# Mutations in a minibinder against a Nocardia AMP-binding protein

The target is an AMP-binding protein from Nocardia, possibly a single domain of it.

Target sequence: VLAPGERELVLHEWSTPGTIVPEVTLVEVIATQARTRPDAVAIRFGDTSLTFGQLQSRANQVARALIAQGAGPESLVAVAMPRTEELPVALLGVLTAGAAYLPIDTTYPVQRLEFMLEDAAPVCVLSTAELRDGLPAGGWPVVVLADAQEYSDASVGDADRVAPLRPDNLAYVIYTS

Starting binder sequence: MLKKKVFRKSKHSDRRYKKNDNIFLLPFPFNGRIIAIVFQLKDGQLTLLAFVEFDEDDLEIEE

A model of the two together, with the target as the first chain:
């Protein structure tokens, strides 16, 4: 939770197009941290933490599972994850694959979920064993986050991706009321 | 009526003035709110700042 002044700063940055422009992508920054500071804490969630090395390793495995499903630049992966340390792993995995994420909440009315999935046409849904029963019956393959650990954690580059990653590729898509 | 908002990974800004350290956000909706994972890059080191909750109205910044 941010201090009051910090919340307003983050909102201002997000609401002011072109005032603050990141010079590098988050995927690139995380990879650099994992190489130079692998033991530094990257994510802290309650009593759980992940170092940059651990985060990068997990993200690489997720990315490879998603690439195996055909995910890559300009495709979408729907993400249905709980609010735990697994969420940043899942999101970074999608971005590392070169794909964009479509975040979904399984507590939404089923008609809203069906519309979002039909309109966005994701390659697959990345979720957990626990949350998959809340997804619409529909014909989108489901990748379970835990199953991604069967994949290599080696660095993911353009040779691994279905297509080269470009700076102007999609990052994420959000639906609002 | 749902509105679809599309965001891209990185864009060049050839003349823009930077006022803050690099901030990265990963938004994720929750019960009519948006949470965002917020990172800050400062002096070459990335730090997780917070999980921040917004109203959907706050999302008008990236269309």
């Amino acid at each position: 939770v941010l201090a009051p002044g910090e919340r307003e700063l983050v909102l201002h940055e997000w609401s002011t197009p072109g005032t603050i422009v990141p010079e590098v992508t988050l995927v690139e920054v995380i990879a650099t941290q994992a190489r130079t500071r692998p033991d530094a804490v990257a994510i802290r969630f309650g009593d759980t933490s992940l170092t940059f090395g651990q985060l990068q390793s997990r993200a690489n495995q997720v990315a490879r599972a998603l690439i195996a499903q055909g995910a890559g630049p300009e495709s979408l992966v729907a993400v249905a994850m709980p609010r735990t340390e697994e969420l940043p792993v899942a999101l970074l995995g999608v971005l590392t694959a070169g794909a964009a994420y479509l975040p979904i909440d399984t507590t939404y009315p089923v008609q809203r979920l069906e519309f979002m999935l039909e309109d966005a046409a994701p390659v697959c849904v990345l979720s957990t064993a626990e949350l998959r029963d809340g997804l619409p019956a529909g014909g989108w393959p489901v990748v379970v986050l835990a199953d991604a650990q069967e994949y290599s954690d080696a660095s993911v580059g353009d040779a691994d991706r279905v297509a080269p990653l470009r700076p102007d590729n999609l990052a994420y898509v959000i639906y609002t009321s | 009526m749902l509105k679809k908002k599309v965001f891209r990974k990185s864009k060049h800004s050839d003349r823009r003035y930077k006022k803050n350290d690099n901030i990265f956000l990963l938004p994720f909706p929750f019960n009519g709110r948006i949470i965002a994972i917020v990172f800050q890059l400062k002096d070459g080191q990335l730090t997780l700042l917070a999980f921040v909750e917004f109203d959907e109205d706050d999302l008008e910044i990236e269309e």

Nothing here is measured in a laboratory: the structures and the effect of each mutation are both computed predictions.

## Round 1: P29M

Binder P29 lies in strand 3, against target P103. The predicted effect of P29M on affinity is beneficial, and the mutation is carried forward. M29 keeps the contact with target P103 and also reaches I174, while binder F30 gains target P82 and L87. The longer, flexible side chain probably covers this nonpolar patch more fully than proline can.

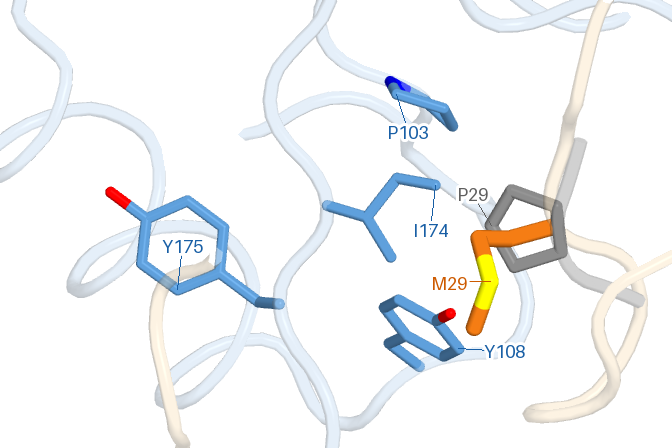
P29M near target P103, Y108, I174 and Y175, with the old side chain in gray, the new one in orange and target residues in blue. Only one of the repeated predictions is pictured each time, with dashes for its possible hydrogen bonds; the text follows the consensus of the predictions, so the two can differ.

## Round 2: N31K/Q45N/L46I/L48Y

Binder loop residue N31 hydrogen-bonds through its backbone to target D105. In strand 5, Q45 rests on target R37, L46 sits among target L26, V29, I30, Q33 and F52, and L48 grazes target A42 and I43. With N31K/Q45N/L46I/L48Y, predicted binding comes out far weaker than for the best design so far, and the variant is dropped. Most contacts survive, although I46 loses target L26 and Y48 settles on target I43. A β-branched side chain may fit position 46 poorly, but these small shifts do not explain so large a loss.

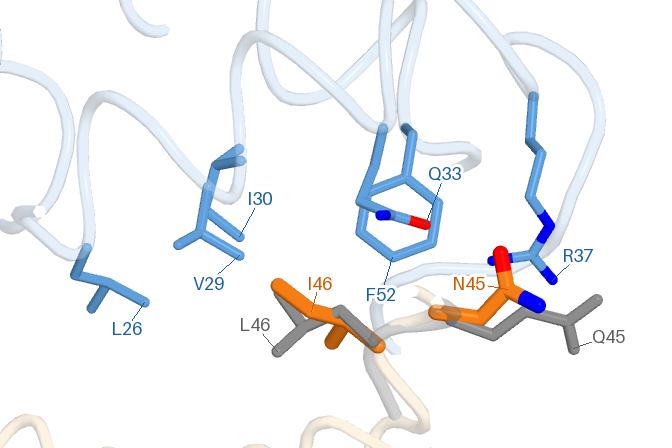
L46I and Q45N beside target L26, V29, I30, Q33, R37 and F52.

## Round 3: K18E

Binder K18 sits in a loop and makes no lasting contact with the target. The K18E variant shows essentially unchanged predicted binding and is not kept. E18 only brushes target I20, which suggests that the position is too peripheral for its charge to matter.

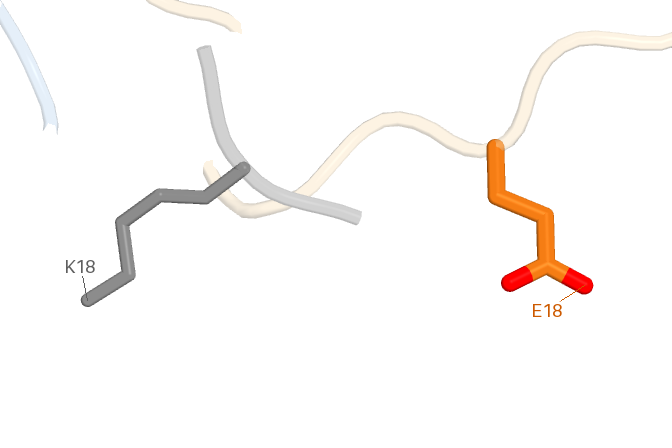
K18E, with the old binder laid onto the new pose and no target residue near enough to draw.

## Round 4: S10G/L48F

Binder loop residue S10 lies against target P167 and shares a backbone hydrogen bond with it, while L48 skims target A42 and I43. When the binder is modified by S10G/L48F, its computed affinity holds steady, and neither mutation is retained. G10 keeps the hydrogen bond but loses the packing, and F48 meets target I43 and R44. The two changes may offset each other, or both may be minor.

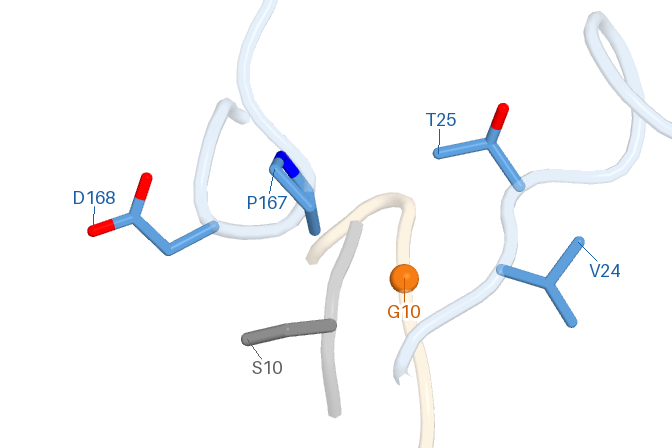
S10G near target V24, T25, P167 and D168.

## Round 5: R16K/F30E/F39Y/E56Y

In the binder's strands, R16 grazes target I20, F30 covers target P82, R83 and L87, and F39 touches target L26. In its helix, E56 hydrogen-bonds to target T176. The call for R16K/F30E/F39Y/E56Y is that predicted binding is down, so the set is discarded. K16 remains marginal, E30 trades two nonpolar contacts for a salt bridge to target R83, and Y39 bonds to the backbone of target A42. Y56 touches target T176 without the hydrogen bond. The new polar contacts may not repay those lost, but no single mutation can be blamed.

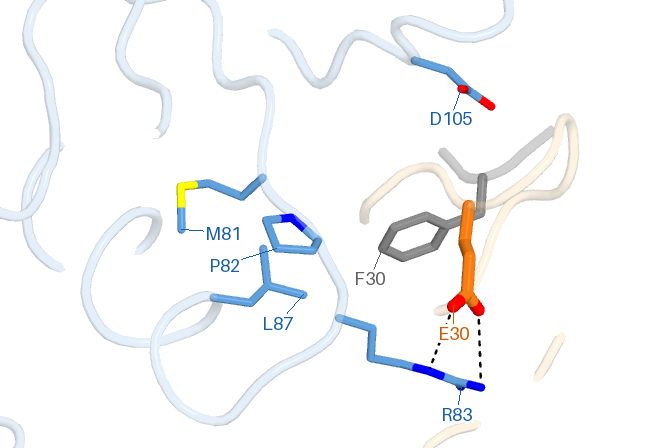
F30E among target M81, P82, R83, L87 and D105.

## Round 6: L48F/F51M

In binder strand 5, L48 makes only glancing contact with target A42 and I43, and F51 leans on target R83. The L48F/F51M variant is predicted to be about as good a binder as the best design so far, which stays in place. F48 again meets target I43 and R44, and M51 lies against target F45. Extra bulk at position 48 appears to be tolerated without adding much.

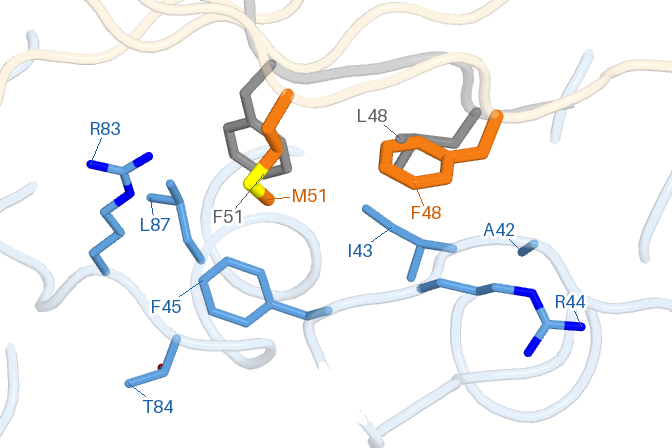
L48F and F51M near target A42, I43, R44, F45 and R83.

## Round 7: F24Y

Binder F24, in strand 3, lies across target T25, L26 and V29. No appreciable effect on affinity is expected from F24Y, and the variant is set aside. Y24 preserves these contacts and adds a hydrogen bond to the backbone of target V24. That bond may only repay the cost of taking the hydroxyl out of water.

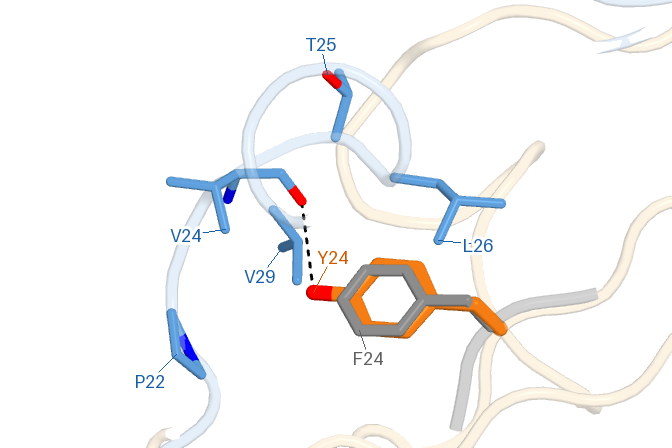
F24Y beside target P22, V24, T25, L26 and V29.

## Round 8: F30M/F39E/L48V/D55S

Binder F30 contacts target P82, R83 and L87, F39 contacts target L26, and L48 brushes target A42 and I43. Loop residue D55 has no stable partner on the target. With F30M/F39E/L48V/D55S, modelled binding comes out far weaker than for the best design so far, and the set is rejected. The binder cannot be placed reliably, so its new contacts are unknown. A charge at the formerly nonpolar position 39 is one plausible cause, though it is not tested alone.

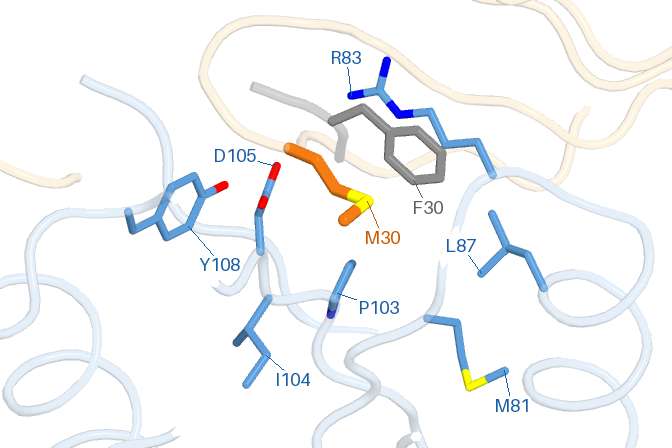
F30M with target M81, R83, L87, P103 and D105.

## Round 9: Y17K/E63Q

Binder loop residue Y17 lightly touches target E13, and the terminal E63 has no persistent contact. The Y17K/E63Q variant shows about the same predicted binding and is not adopted. K17 finds no steady partner, and Q63 only grazes target E8. Both positions seem to contribute little to the interface.

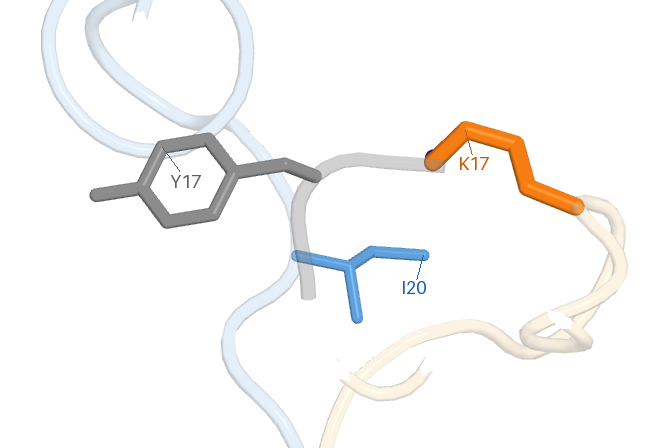
Y17K near target I20, with the old binder laid onto the new pose.

## Round 10: R8G

Binder R8, in strand 1, forms a salt bridge with target E74, bonds to the backbone of target D168 and lies along D168, N169 and L170. When the binder is modified by R8G, its predicted affinity falls, so arginine stays. G8 makes only a backbone hydrogen bond with target A171, and the salt bridge from binder K4 to target D119 also disappears. The loss probably reflects the missing arginine contacts, and glycine may loosen the strand as well.

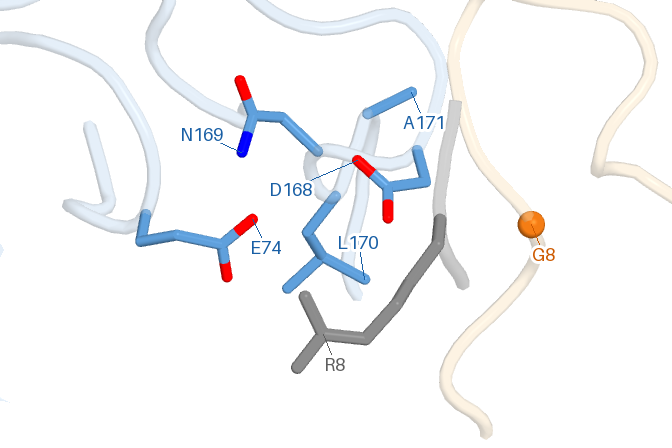
R8G near target E74, D168, N169, L170 and A171.

## Round 11: H12M/S13A/D14L/E62L

Around the start of binder strand 2, H12 grazes target Y172 and S13 grazes target A171 and Y172. D14 rests on target T25 and L26, bonding to the latter's backbone, while E62 in the binder's helix has no regular contact. For H12M/S13A/D14L/E62L, the call is that predicted binding is up, and all four mutations are carried forward. M12 nestles against target L95 and A171, A13 and L62 brush target V21 and Y172 respectively, and L14 has no steady contact. The nonpolar packing of M12 is a plausible source of the gain, but the credit belongs to the set.

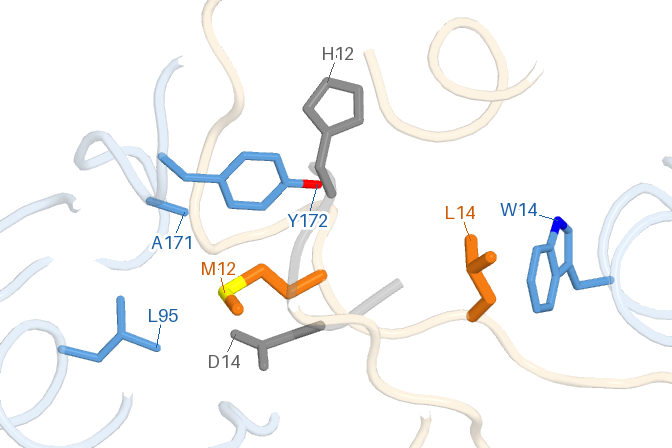
D14L and H12M with target W14, L95, A171 and Y172, the old binder laid onto the new pose.

## Round 12: R8E/M12K

Binder R8 pairs with target E74 and contacts D168 and L170, while M12 rests on target L95 and A171. The R8E/M12K variant is predicted to be a far worse binder than the best design so far and is dropped. Neither new residue holds a contact with the target. Glutamate is probably repelled by target E74 and D168, and lysine would suit the nonpolar site poorly, although the two effects cannot be separated.

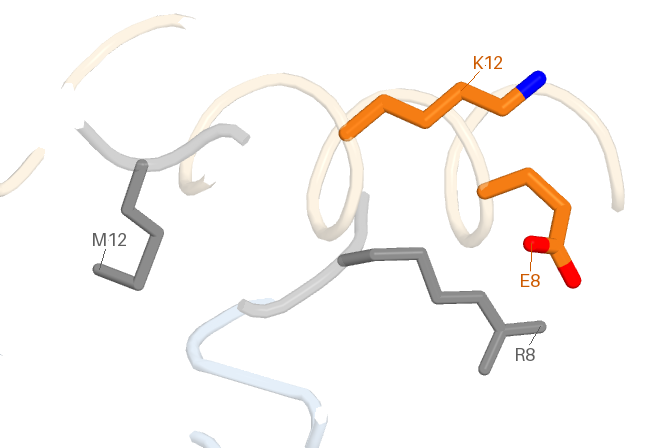
R8E and M12K, with the old binder laid onto the new pose and no target residue near enough to draw.

## Round 13: F7L

Binder F7, in strand 1, makes backbone hydrogen bonds with target A171 and Y172 and sets its ring against Y172 and I174. The predicted effect of F7L on affinity is strongly detrimental, so phenylalanine stays. The pose shifts: L7 now touches target V173 and Y175, and binder V6 and R8 pair with the backbones of target T176 and I174. The strand appears to slip along its partner, suggesting that the ring helps hold it in register.

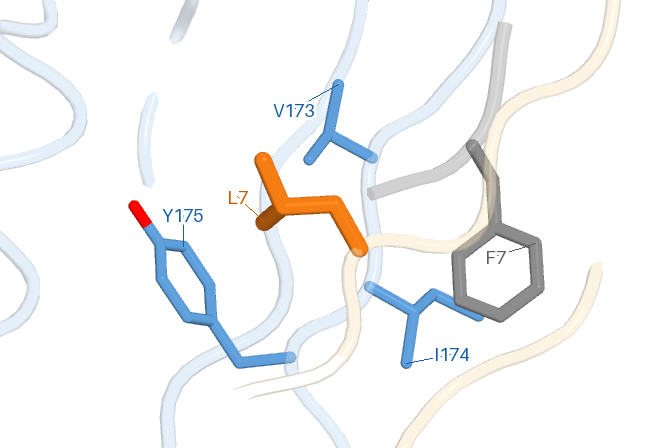
F7L near target V173, I174 and Y175, with the old binder laid onto the new pose.

## Round 14: K4R/L46S

Binder K4, in strand 1, lies on target V173 and Y175. L46 sits among target V29, I30, Q33 and F52, with a backbone hydrogen bond to Q33. With K4R/L46S, computed binding comes out far weaker than for the best design so far, and the pair is discarded. R4 keeps the lysine's packing and bonds to the backbone of target D119, whereas S46 retains only target F52. A small polar residue in this largely hydrophobic pocket is the likelier cause, though it is not isolated.

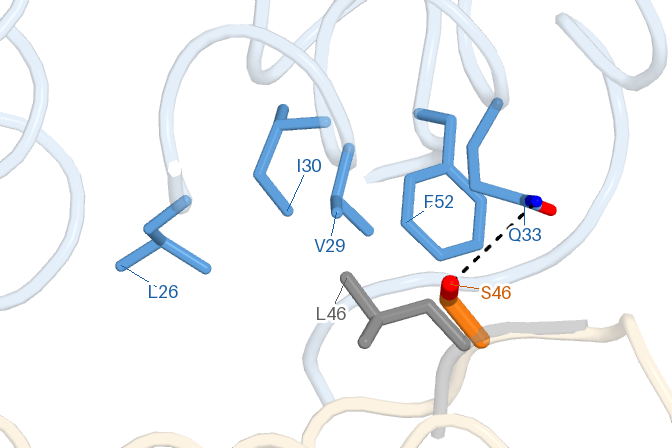
L46S among target L26, V29, I30, Q33 and F52.

## Round 15: K9L/F24Y

Binder loop residue K9 bonds to the backbones of target A99, N169 and L170 and lies against L165, N169 and A171. F24 touches target L26 and V29. The K9L/F24Y variant shows better predicted binding, and both mutations are carried forward. L9 keeps the backbone bond to target N169 and fits among T25, L165, P167 and A171. Y24 adds contact with target T25 and a bond to the V24 backbone. Since F24Y alone is neutral in round 7, leucine's nonpolar packing probably drives the gain, although the surrounding sequence now differs.

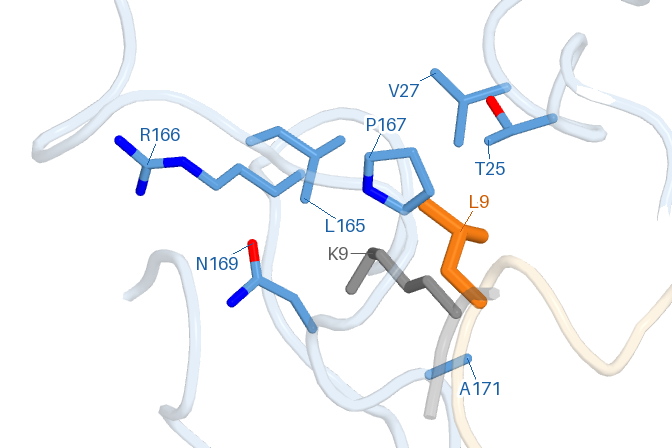
K9L among target T25, L165, P167, N169 and A171.

## Round 16: F7E

Binder F7 still pairs with the backbone of target A171 and Y172, its ring on Y172 and I174. When the binder is modified by F7E, its predicted affinity falls sharply, and the mutation is rejected. E7 keeps the backbone bonds and touches target Y172 but loses I174. Taken with F7L, this suggests that the site needs a large aromatic side chain, for which neither backbone pairing nor a smaller hydrophobic residue compensates.

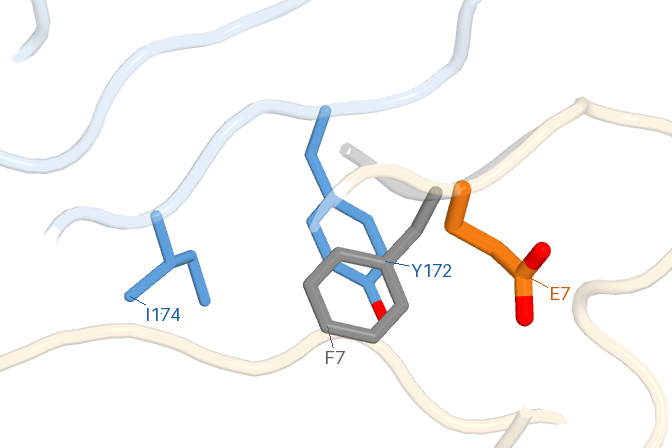
F7E beside target Y172 and I174.

## Round 17: R16N/L26M

Binder R16, in strand 2, rests on target E13, and binder L26, in strand 3, sits among target L26, L91, L92 and Y101. The call for R16N/L26M is that predicted binding is flat, and the pair is not kept. N16 loses contact, and M26 retains only target L26 and L91. Binder M12 picks up target L26 and Y101, which may make up for the lost packing.

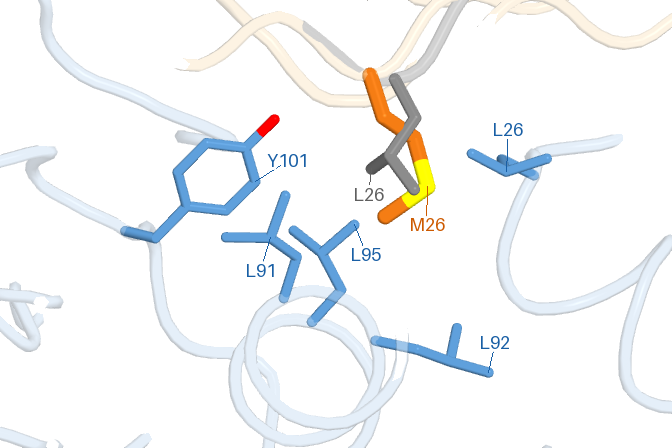
Binder L26M among target L26, L91, L92, L95 and Y101.

## Round 18: R15Q/Y24Q

Binder R15, in strand 2, lies against target I20 and pairs with its backbone. Y24 covers target T25, L26 and V29 and bonds to the V24 backbone. The R15Q/Y24Q variant is expected to be a far worse binder than the best design so far and is dropped. Q15 has no lasting contact, and Q24 only skims target L26. Losing the aromatic ring, the backbone pairing or both could account for the decline.

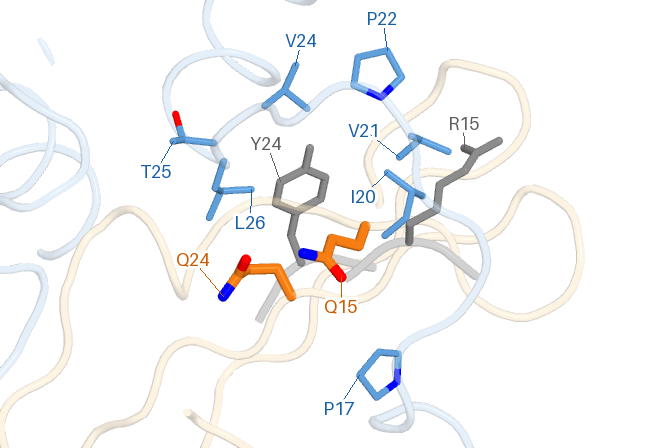
Y24Q and R15Q near target I20, P22, V24, T25 and L26.

## Round 19: F30E

Binder F30, at the end of strand 3, lies on target P82 and R83. No appreciable effect on affinity is expected from F30E, and phenylalanine stays. E30 loses target P82 but still touches R83 and forms a salt bridge with it, apparently an even trade. This hints that the loss in round 5 involves the other mutations, although the background differs.

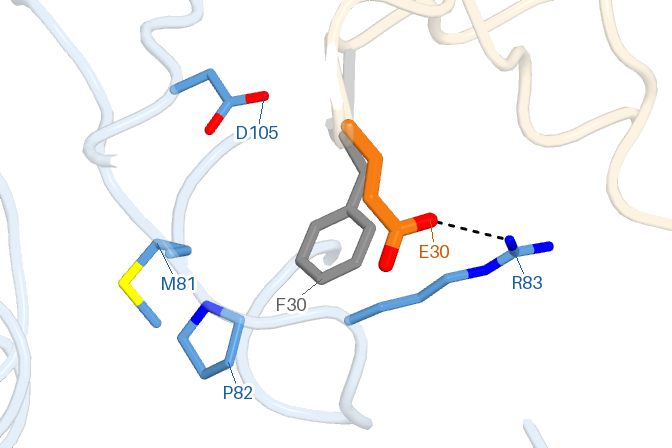
F30E near target M81, P82, R83 and D105.

## The best design and what the target favors

The best design overall comes from round 15. It carries K9L/H12M/S13A/D14L/F24Y/P29M/E62L and is predicted to bind far better than the starting binder.

Final binder sequence: MLKKKVFRLSKMALRRYKKNDNIYLLPFMFNGRIIAIVFQLKDGQLTLLAFVEFDEDDLEILE

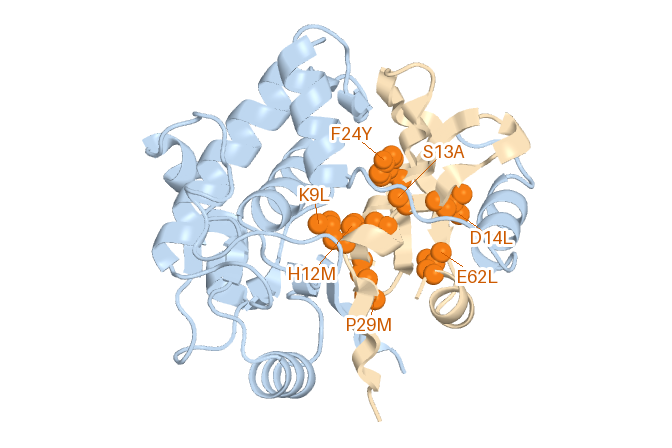
The whole final complex, with the target in pale blue, the binder in pale orange and side chains that differ from the start as orange spheres.

The predictions favor a binder whose first strand pairs with the backbone of target A171 to T176. The clearest preferences lie there: phenylalanine at binder position 7, against target Y172 and I174, and arginine at position 8, beside target D168 and L170. The arginine's salt bridge to target E74 appears in earlier models but not in the final one.

Elsewhere, the predicted gains accompany added nonpolar packing: binder L9 near target L165 and P167, M12 on target L95 and A171, and M29 on target P103. Of these, only M29 is tested alone. Combined mutations also point to keeping leucine at binder position 46, an aromatic ring at 24 and possibly arginine at 15. Binder position 30 accepts phenylalanine or glutamate beside target R83, and positions 17, 18 and 63 tolerate the changes of charge tried.

The predictions argue against replacing the ring at binder position 7 with leucine or glutamate, and against removing the arginine at 8. Less directly, they disfavor a charge at position 12 or 39, glutamine at 24, and serine or isoleucine at 46. An extra hydrogen bond or salt bridge, introduced alone at position 24 or 30, brings no predicted gain.